Q: How does a binder grip a mostly helical surface where greasy side chains lie beside charged and polar ones? That is the problem this site on a bacterial DUF4180 domain-containing protein poses for a nanobody.

The target is: MTTETRHGIPVYACPAEGAPLRDGADALEVVGAALGAGAELVVLPVERLTGDFFRLRSGVAGEIAQKFVNYRLRLAVVGDIAGHLADSAPLRDFVRESNRGRQLWFLASPAELDERLRKTV

The starting nanobody is: EVQLVESGGGVVQPGGSLRLSCAASGFTISNLFLPWYRQAAGIERELIASILFGHLKYYVDSVKGRFTISRDNSENTMYLQMNSLRAEDTGLYYCATSFLVGGKSLNVWGQGTLVTVSS

In silico complex, binder last:
């Protein structure tokens, strides 16, 4: 097994190093690795995403998120997105509402992921 | 056959309303990412409204409060209600999505429906 179980959930931690995920097709590489490892949740470092992900009118965020949903994988984007949030009211709204659900989280750190998973157990 | 078909476009005066439909066949729209894109002449296609995870709605600032995105799973159709239309809303409107078939993700686009807002 190449996942780490956190609070009963098999988690695949995507490396920060690697080609950026520019679209849904790029996301399938991460999906494949996560499925092969038996994960139910993927941690995706912000460094693996492009500015287009955070520019909602590009459609990239929804396209990528849908690939994870298609394969029944939850997604946590981990890292500092304060700069993106400062520049975009639609993104601030999107992140706030997304964090209220279970499918896509935007978290500042891995410690925040552990806190969120602990609360939902 | 897998298809998305947009309809409901047309010519309307400023301040008018149109309702666009995006009907899916060959697959179920359920919890799919359901975007509406708009493309005006000489401008990149932009996401103007969407539903993600079956409930998370997004609107670009220029249409917020005037446009309403919705879906009807029993009709397998997504809608865009466009009120208080302005000249800058003129463009070709598309729907798109992706879903899993045989272990492989497919991308599906409609052909678009034209909206013209003019005096």
């Amino acid at each position: 097994m190449t996942t780490e179980t956190r609070h009963g959930i098999p988690v695949y931690a995507c490396p920060a190093e690697g080609a950026p995920l520019r679209d849904g097709a790029d996301a399938l590489e991460v999906v494949g690795a996560a499925l092969g490892a038996g994960a139910e949740l993927v941690v995706l470092p912000v460094e693996r995403l492009t500015g287009d992900f955070f520019r909602l009118r590009s459609g990239v965020a929804g396209e990528i998120a849908q690939k994870f949903v298609n394969y029944r994988l939850r997604l946590a984007v981990v890292g500092d997105i304060a700069g993106h949030l400062a520049d975009s009211a639609p993104l601030r709204d999107f992140v706030r509402e997304s964090n209220r659900g279970r499918q896509l989280w935007f978290l500042a750190s891995p410690a925040e992921l552990d806190e969120r998973l602990r609360k939902t157990v | 056959e897998v298809q998305l078909v947009e309809s409901g476009g047309g010519v309307v005066q400023p301040g008018g309303s149109l309702r666009l439909s995006c009907a899916a066949s060959g697959f179920t729209i359920s919890n799919l990412f359901l975007p509406w894109y708009r493309q005006a002449a000489g401008i990149e296609r932009e996401l103007i409204a969407s539903i993600l995870f079956g409930h998370l709605k997004y609107y670009v600032d220029s249409v917020k409060g005037r446009f309403t995105i919705s879906r009807d799973n029993s009709e397998n159709t997504m809608y865009l209600q466009m009120n208080s239309l302005r000249a800058e809303d003129t463009g070709l409107y598309y729907c798109a999505t992706s879903f899993l078939v045989g272990g492989k993700s497919l991308n599906v686009w409609g052909q678009g429906t034209l909206v013209t807002v003019s005096s």

A: Comparing mutants is one way to find out. All structures and outcomes here are computed, not measured. Each mutant is compared with the reference, meaning the best design so far. Numbering runs sequentially along each chain and follows no antibody scheme.

Q: Does S105F, in CDR3, give stronger binding than the starting design?

A: No, predicted binding weakens. The serine hydrogen-bonds to target K67, which a phenyl ring cannot do. The mutant has no reliable pose, so blaming that lost bond is an inference.

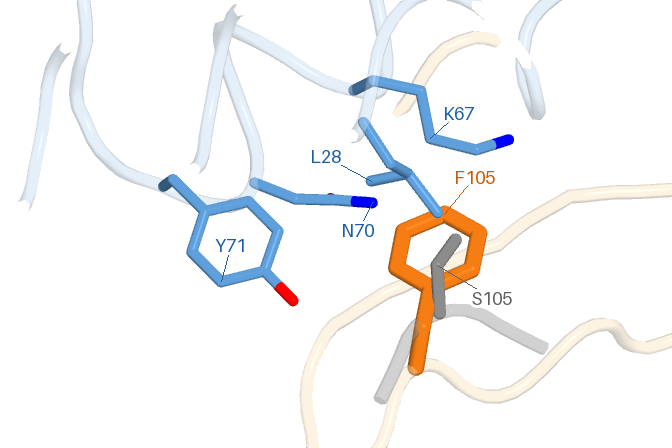
S105F, with the old side chain gray, the new one orange, and target L28, K67, N70 and Y71 blue. These views use one predicted model apiece and draw its polar contacts as dashes; the description keeps to bonds found in a majority of the models.

Q: How does the binder replacement L56Q alter the interaction?

A: The predicted interaction is greatly diminished. This CDR2 leucine rests against target F94, E97 and S98. Glutamine yields no trustworthy placement, and its amide is probably a poor partner for the aromatic ring.

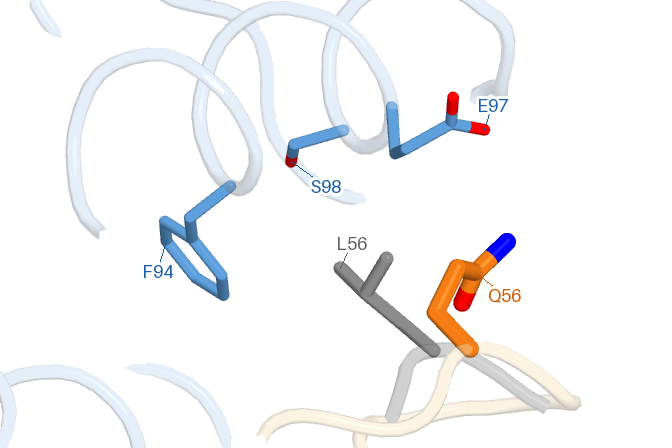
L56Q laid onto the earlier design's pose, with target F94, E97 and S98.

Q: Does S105P reduce affinity for the target?

A: Yes, predicted affinity falls sharply, and the pose is uncertain. Proline has no hydroxyl to offer target K67, and its ring may also distort the loop here.

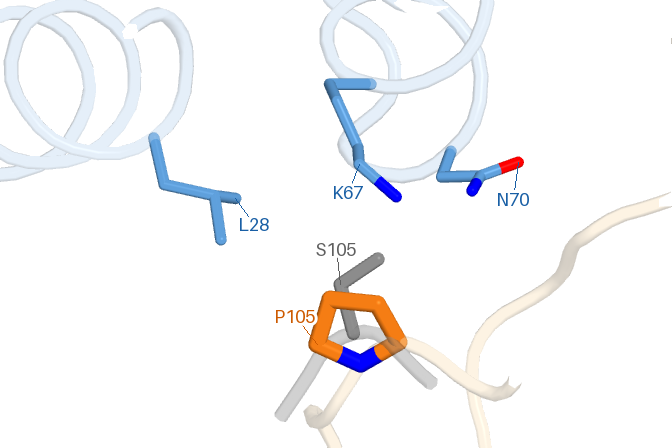
S105P beside target L28, K67 and N70.

Q: Does L32Q, in CDR1, bring about stronger binding?

A: No, modelled binding weakens. The leucine only grazes target Q66, and the mutant cannot be placed with confidence, so the contacts do not explain the loss.

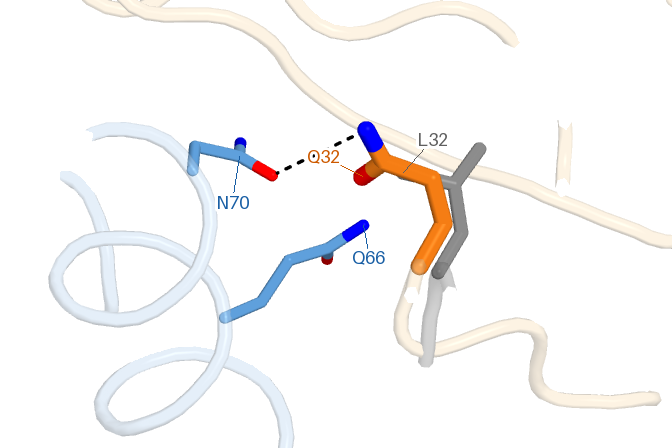
L32Q with target Q66 and N70.

Q: What does G103F do to the interaction?

A: It leaves the predicted interaction about the same, so the glycine stays. Both residues at this CDR3 position hydrogen-bond to target Y71 through the backbone, and the added ring finds no contact of its own.

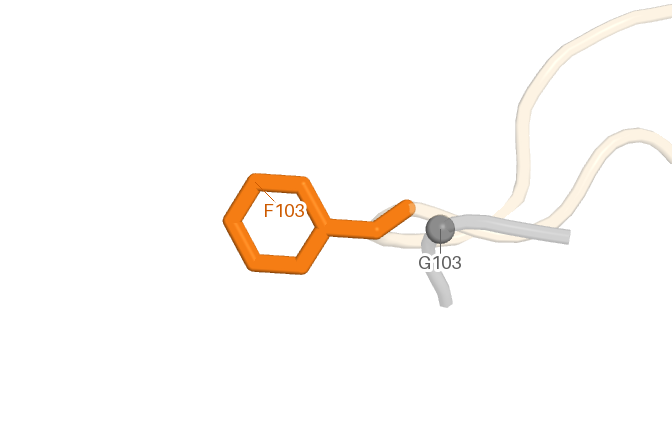
G103F, with no target residue close enough to be drawn.

Q: Does S105R lower affinity?

A: Yes, computed affinity drops steeply. No dependable pose emerges, but the replacement swaps a hydrogen-bond partner of target K67 for a long, positive side chain that the lysine would probably repel.

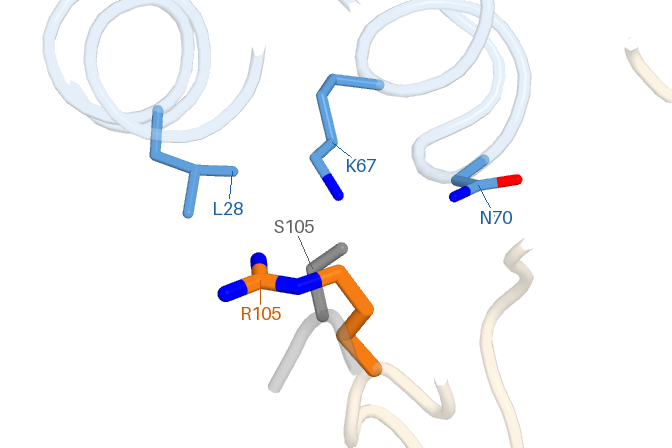
S105R near target L28, K67 and N70.

Q: Does the binder's S98L strengthen binding?

A: No, predicted binding is much weaker. This CDR3 serine lightly touches target Q66, K67 and N70. Leucine may be too bulky or greasy for those polar neighbours, though its placement is unresolved.

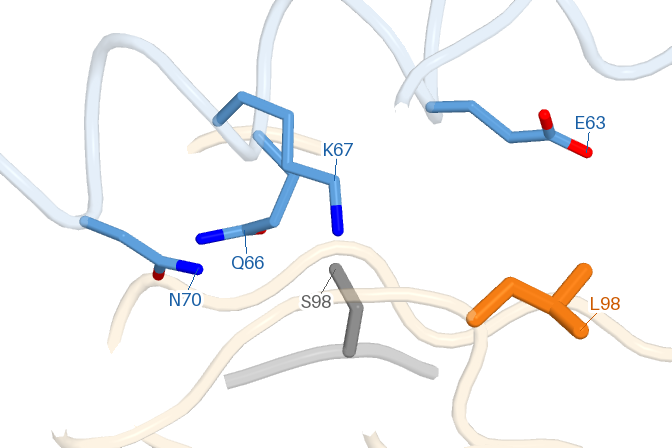
S98L with target E63, Q66, K67 and N70.

Q: How does S105V change the interaction?

A: The modelled interaction is severely diminished, with no settled pose. Valine is fairly small but cannot hydrogen-bond to target K67 as serine does, which suggests that modest size alone is not enough here.

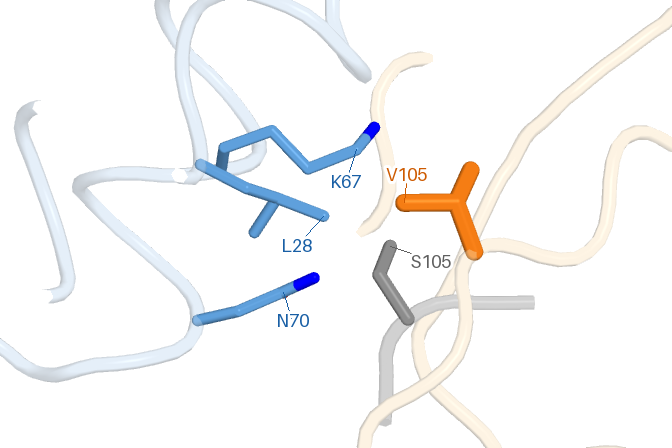
S105V beside target L28, K67 and N70.

Q: Does Y58R reduce affinity?

A: Yes, a large decrease is predicted, and the mutant's placement is doubtful. The CDR2 tyrosine lies against target L56 and P90. Arginine presumably covers those nonpolar residues less well, and it may bring positive charge near target R57.

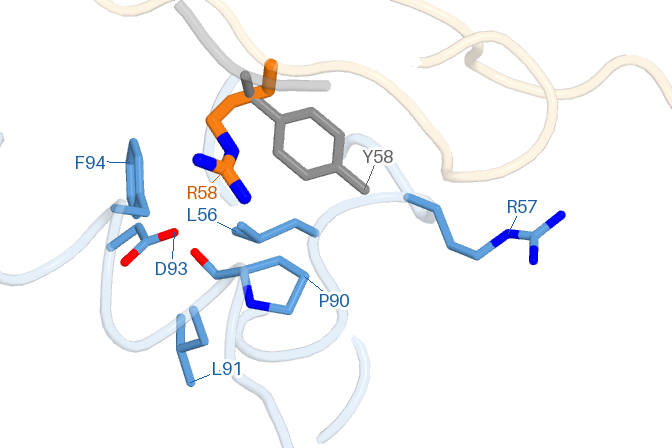
Y58R among target L56, R57, P90, L91, D93 and F94.

Q: Does L52V give stronger binding than the reference?

A: No, computed binding is far weaker. This CDR2 leucine nestles against target A65 and F94. The mutant's geometry is uncertain, but valine is shorter and branches earlier, which suggests that reach and shape matter as well as greasiness.

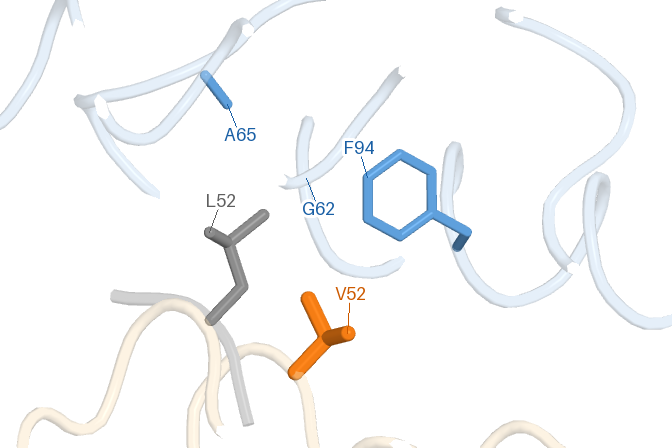
L52V beside target G62, A65 and F94.

Q: How does F33W alter the interaction?

A: The predicted interaction is enhanced, and this mutant becomes the reference. The CDR1 phenylalanine covers target G62, E63 and Q66, with a backbone hydrogen bond to Q66. Tryptophan keeps all of that and extends to target G59. Glycines leave the target's backbone exposed, which plausibly suits a broader flat ring.

The gain comes despite losses elsewhere. Binder L47 gives up its backbone hydrogen bond with target R57 and its contact with G59, and binder N107 no longer bonds to target K67.

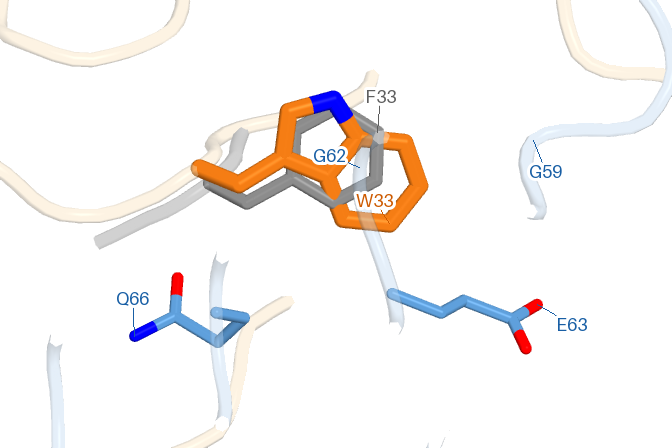
F33W with target G59, G62, E63 and Q66.

Q: Does T97Q reduce affinity relative to that reference?

A: Yes, modelled affinity decreases greatly. The CDR3 threonine makes only glancing contact with target Q66, and the mutant has no reliable pose. A longer side chain might disturb the base of the loop, but the contacts do not account for so large a loss.

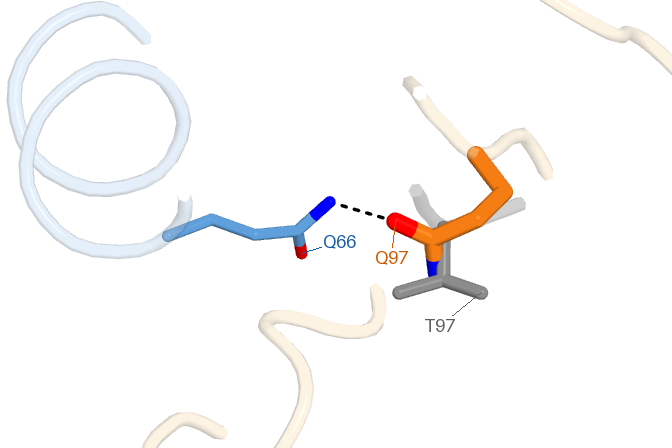
T97Q beside target Q66.

Q: Does F53H bring about stronger binding?

A: No, predicted binding weakens drastically. The CDR2 phenylalanine sits against target V69, Q103 and L104. Histidine cannot be placed with any certainty. It keeps a ring, but a smaller and more polar one, probably a poor match for the valine and leucine.

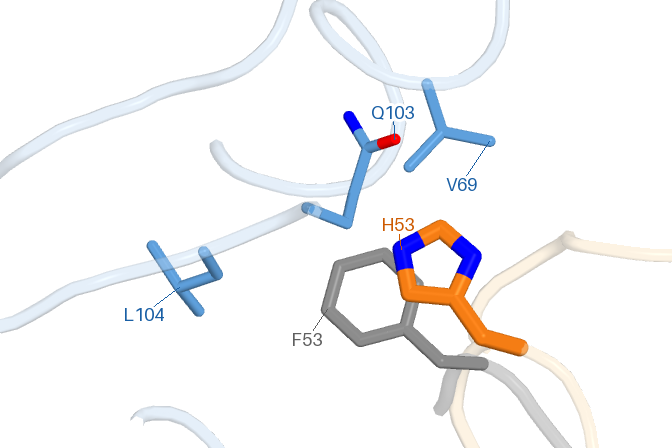
F53H with target V69, Q103 and L104.

Q: What does S105D do to the interaction?

A: The computed interaction is enhanced, so D105 joins W33 in the reference. Where serine offers target K67 a hydrogen bond, aspartate lies against that lysine, forms a salt bridge with it and also hydrogen-bonds to target N70. Meanwhile, binder E46 loses its salt bridge with target R57, and binder L100 its contact with target N70.

Phenylalanine, proline, arginine and valine all fare worse than serine here, although those mutants lack W33. The likeliest reading is that the lysine needs an oxygen partner, preferably a negatively charged one.

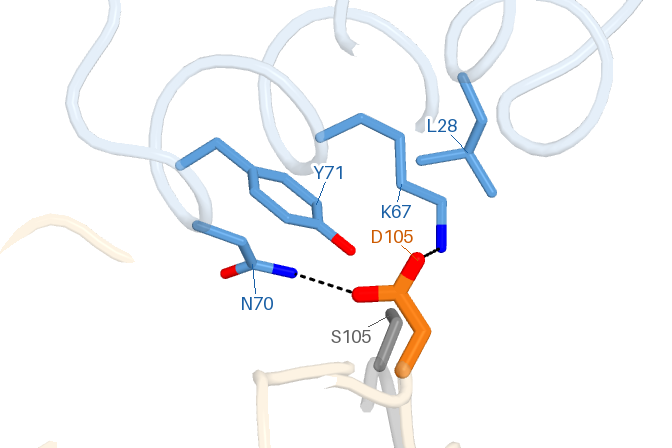
S105D among target L28, K67, N70 and Y71.

Q: Does W33R lower affinity?

A: Yes, predicted affinity falls a long way, and the pose becomes unreliable. Tryptophan spans target G59, G62, E63 and Q66. Arginine could in principle pair with E63, but that opposite charge apparently cannot make up for the broad aromatic face.

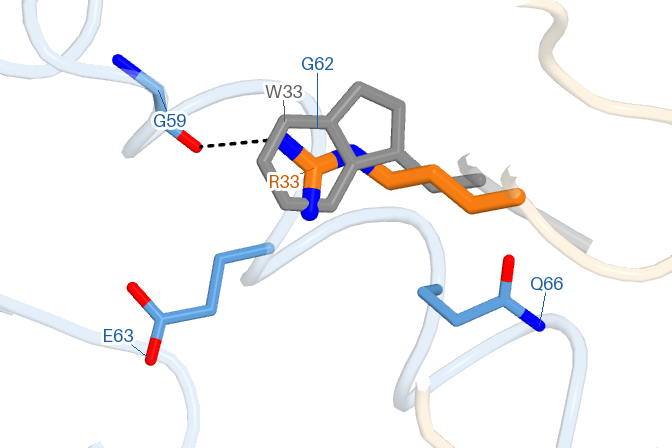
W33R with target G59, G62, E63 and Q66.

Q: Does F99P, in CDR3, give stronger binding?

A: Yes, much stronger binding is predicted, and the replacement is kept. Phenylalanine and proline both merely brush target N70, so the changes lie with their neighbours. Binder L100 regains its contact with N70. Binder D105 now hydrogen-bonds to target Y71 and rests against it, giving up its close packing with K67 while keeping the salt bridge. Proline restricts the backbone, so it may hold the loop in a shape that presents those residues better.

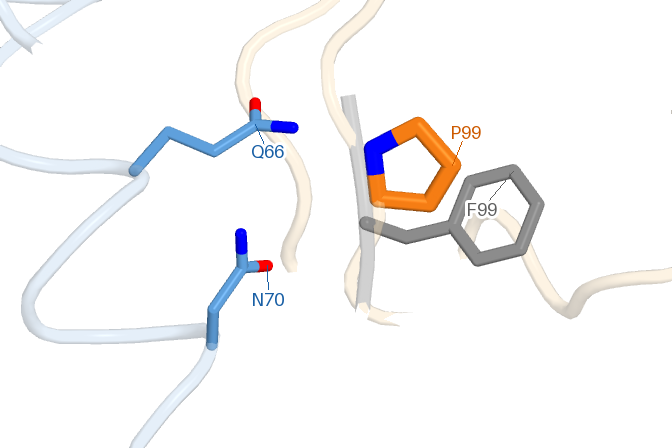
F99P beside target Q66 and N70.

Q: Which design comes out best overall?

A: The one carrying F33W, S105D and F99P. It is predicted to bind far better than the starting nanobody, and its interface is modelled with confidence.

Its sequence is: EVQLVESGGGVVQPGGSLRLSCAASGFTISNLWLPWYRQAAGIERELIASILFGHLKYYVDSVKGRFTISRDNSENTMYLQMNSLRAEDTGLYYCATSPLVGGKDLNVWGQGTLVTVSS

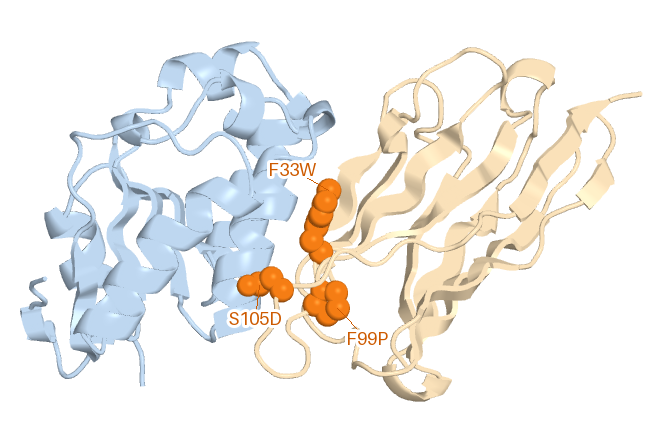
The whole final complex, with the target pale blue, the binder pale orange and the side chains that differ from the start as orange spheres.

Q: What does this target want from a binder?

A: The predictions favor a broad aromatic ring at binder position 33, with tryptophan the best tried, over target G59, G62, E63 and Q66. They also favor keeping the nonpolar and aromatic side chains of CDR2: L52 against target A65 and F94, F53 against target V69 and L104, L56 against target F94, and Y58 against target L56 and P90.

In CDR3, they favor aspartate at 105 to engage target K67, N70 and Y71, and proline at 99, probably for loop shape. The small serine at binder position 98 is worth keeping too, and in the final model it makes backbone hydrogen bonds to target Q66 and N70.

They argue against arginine at binder positions 33, 58 and 105, more polar replacements at 32, 53 and 56, a shorter side chain at 52, larger ones at 97 and 98, and nonpolar ones at 105. A ring at binder position 103 brings no predicted benefit.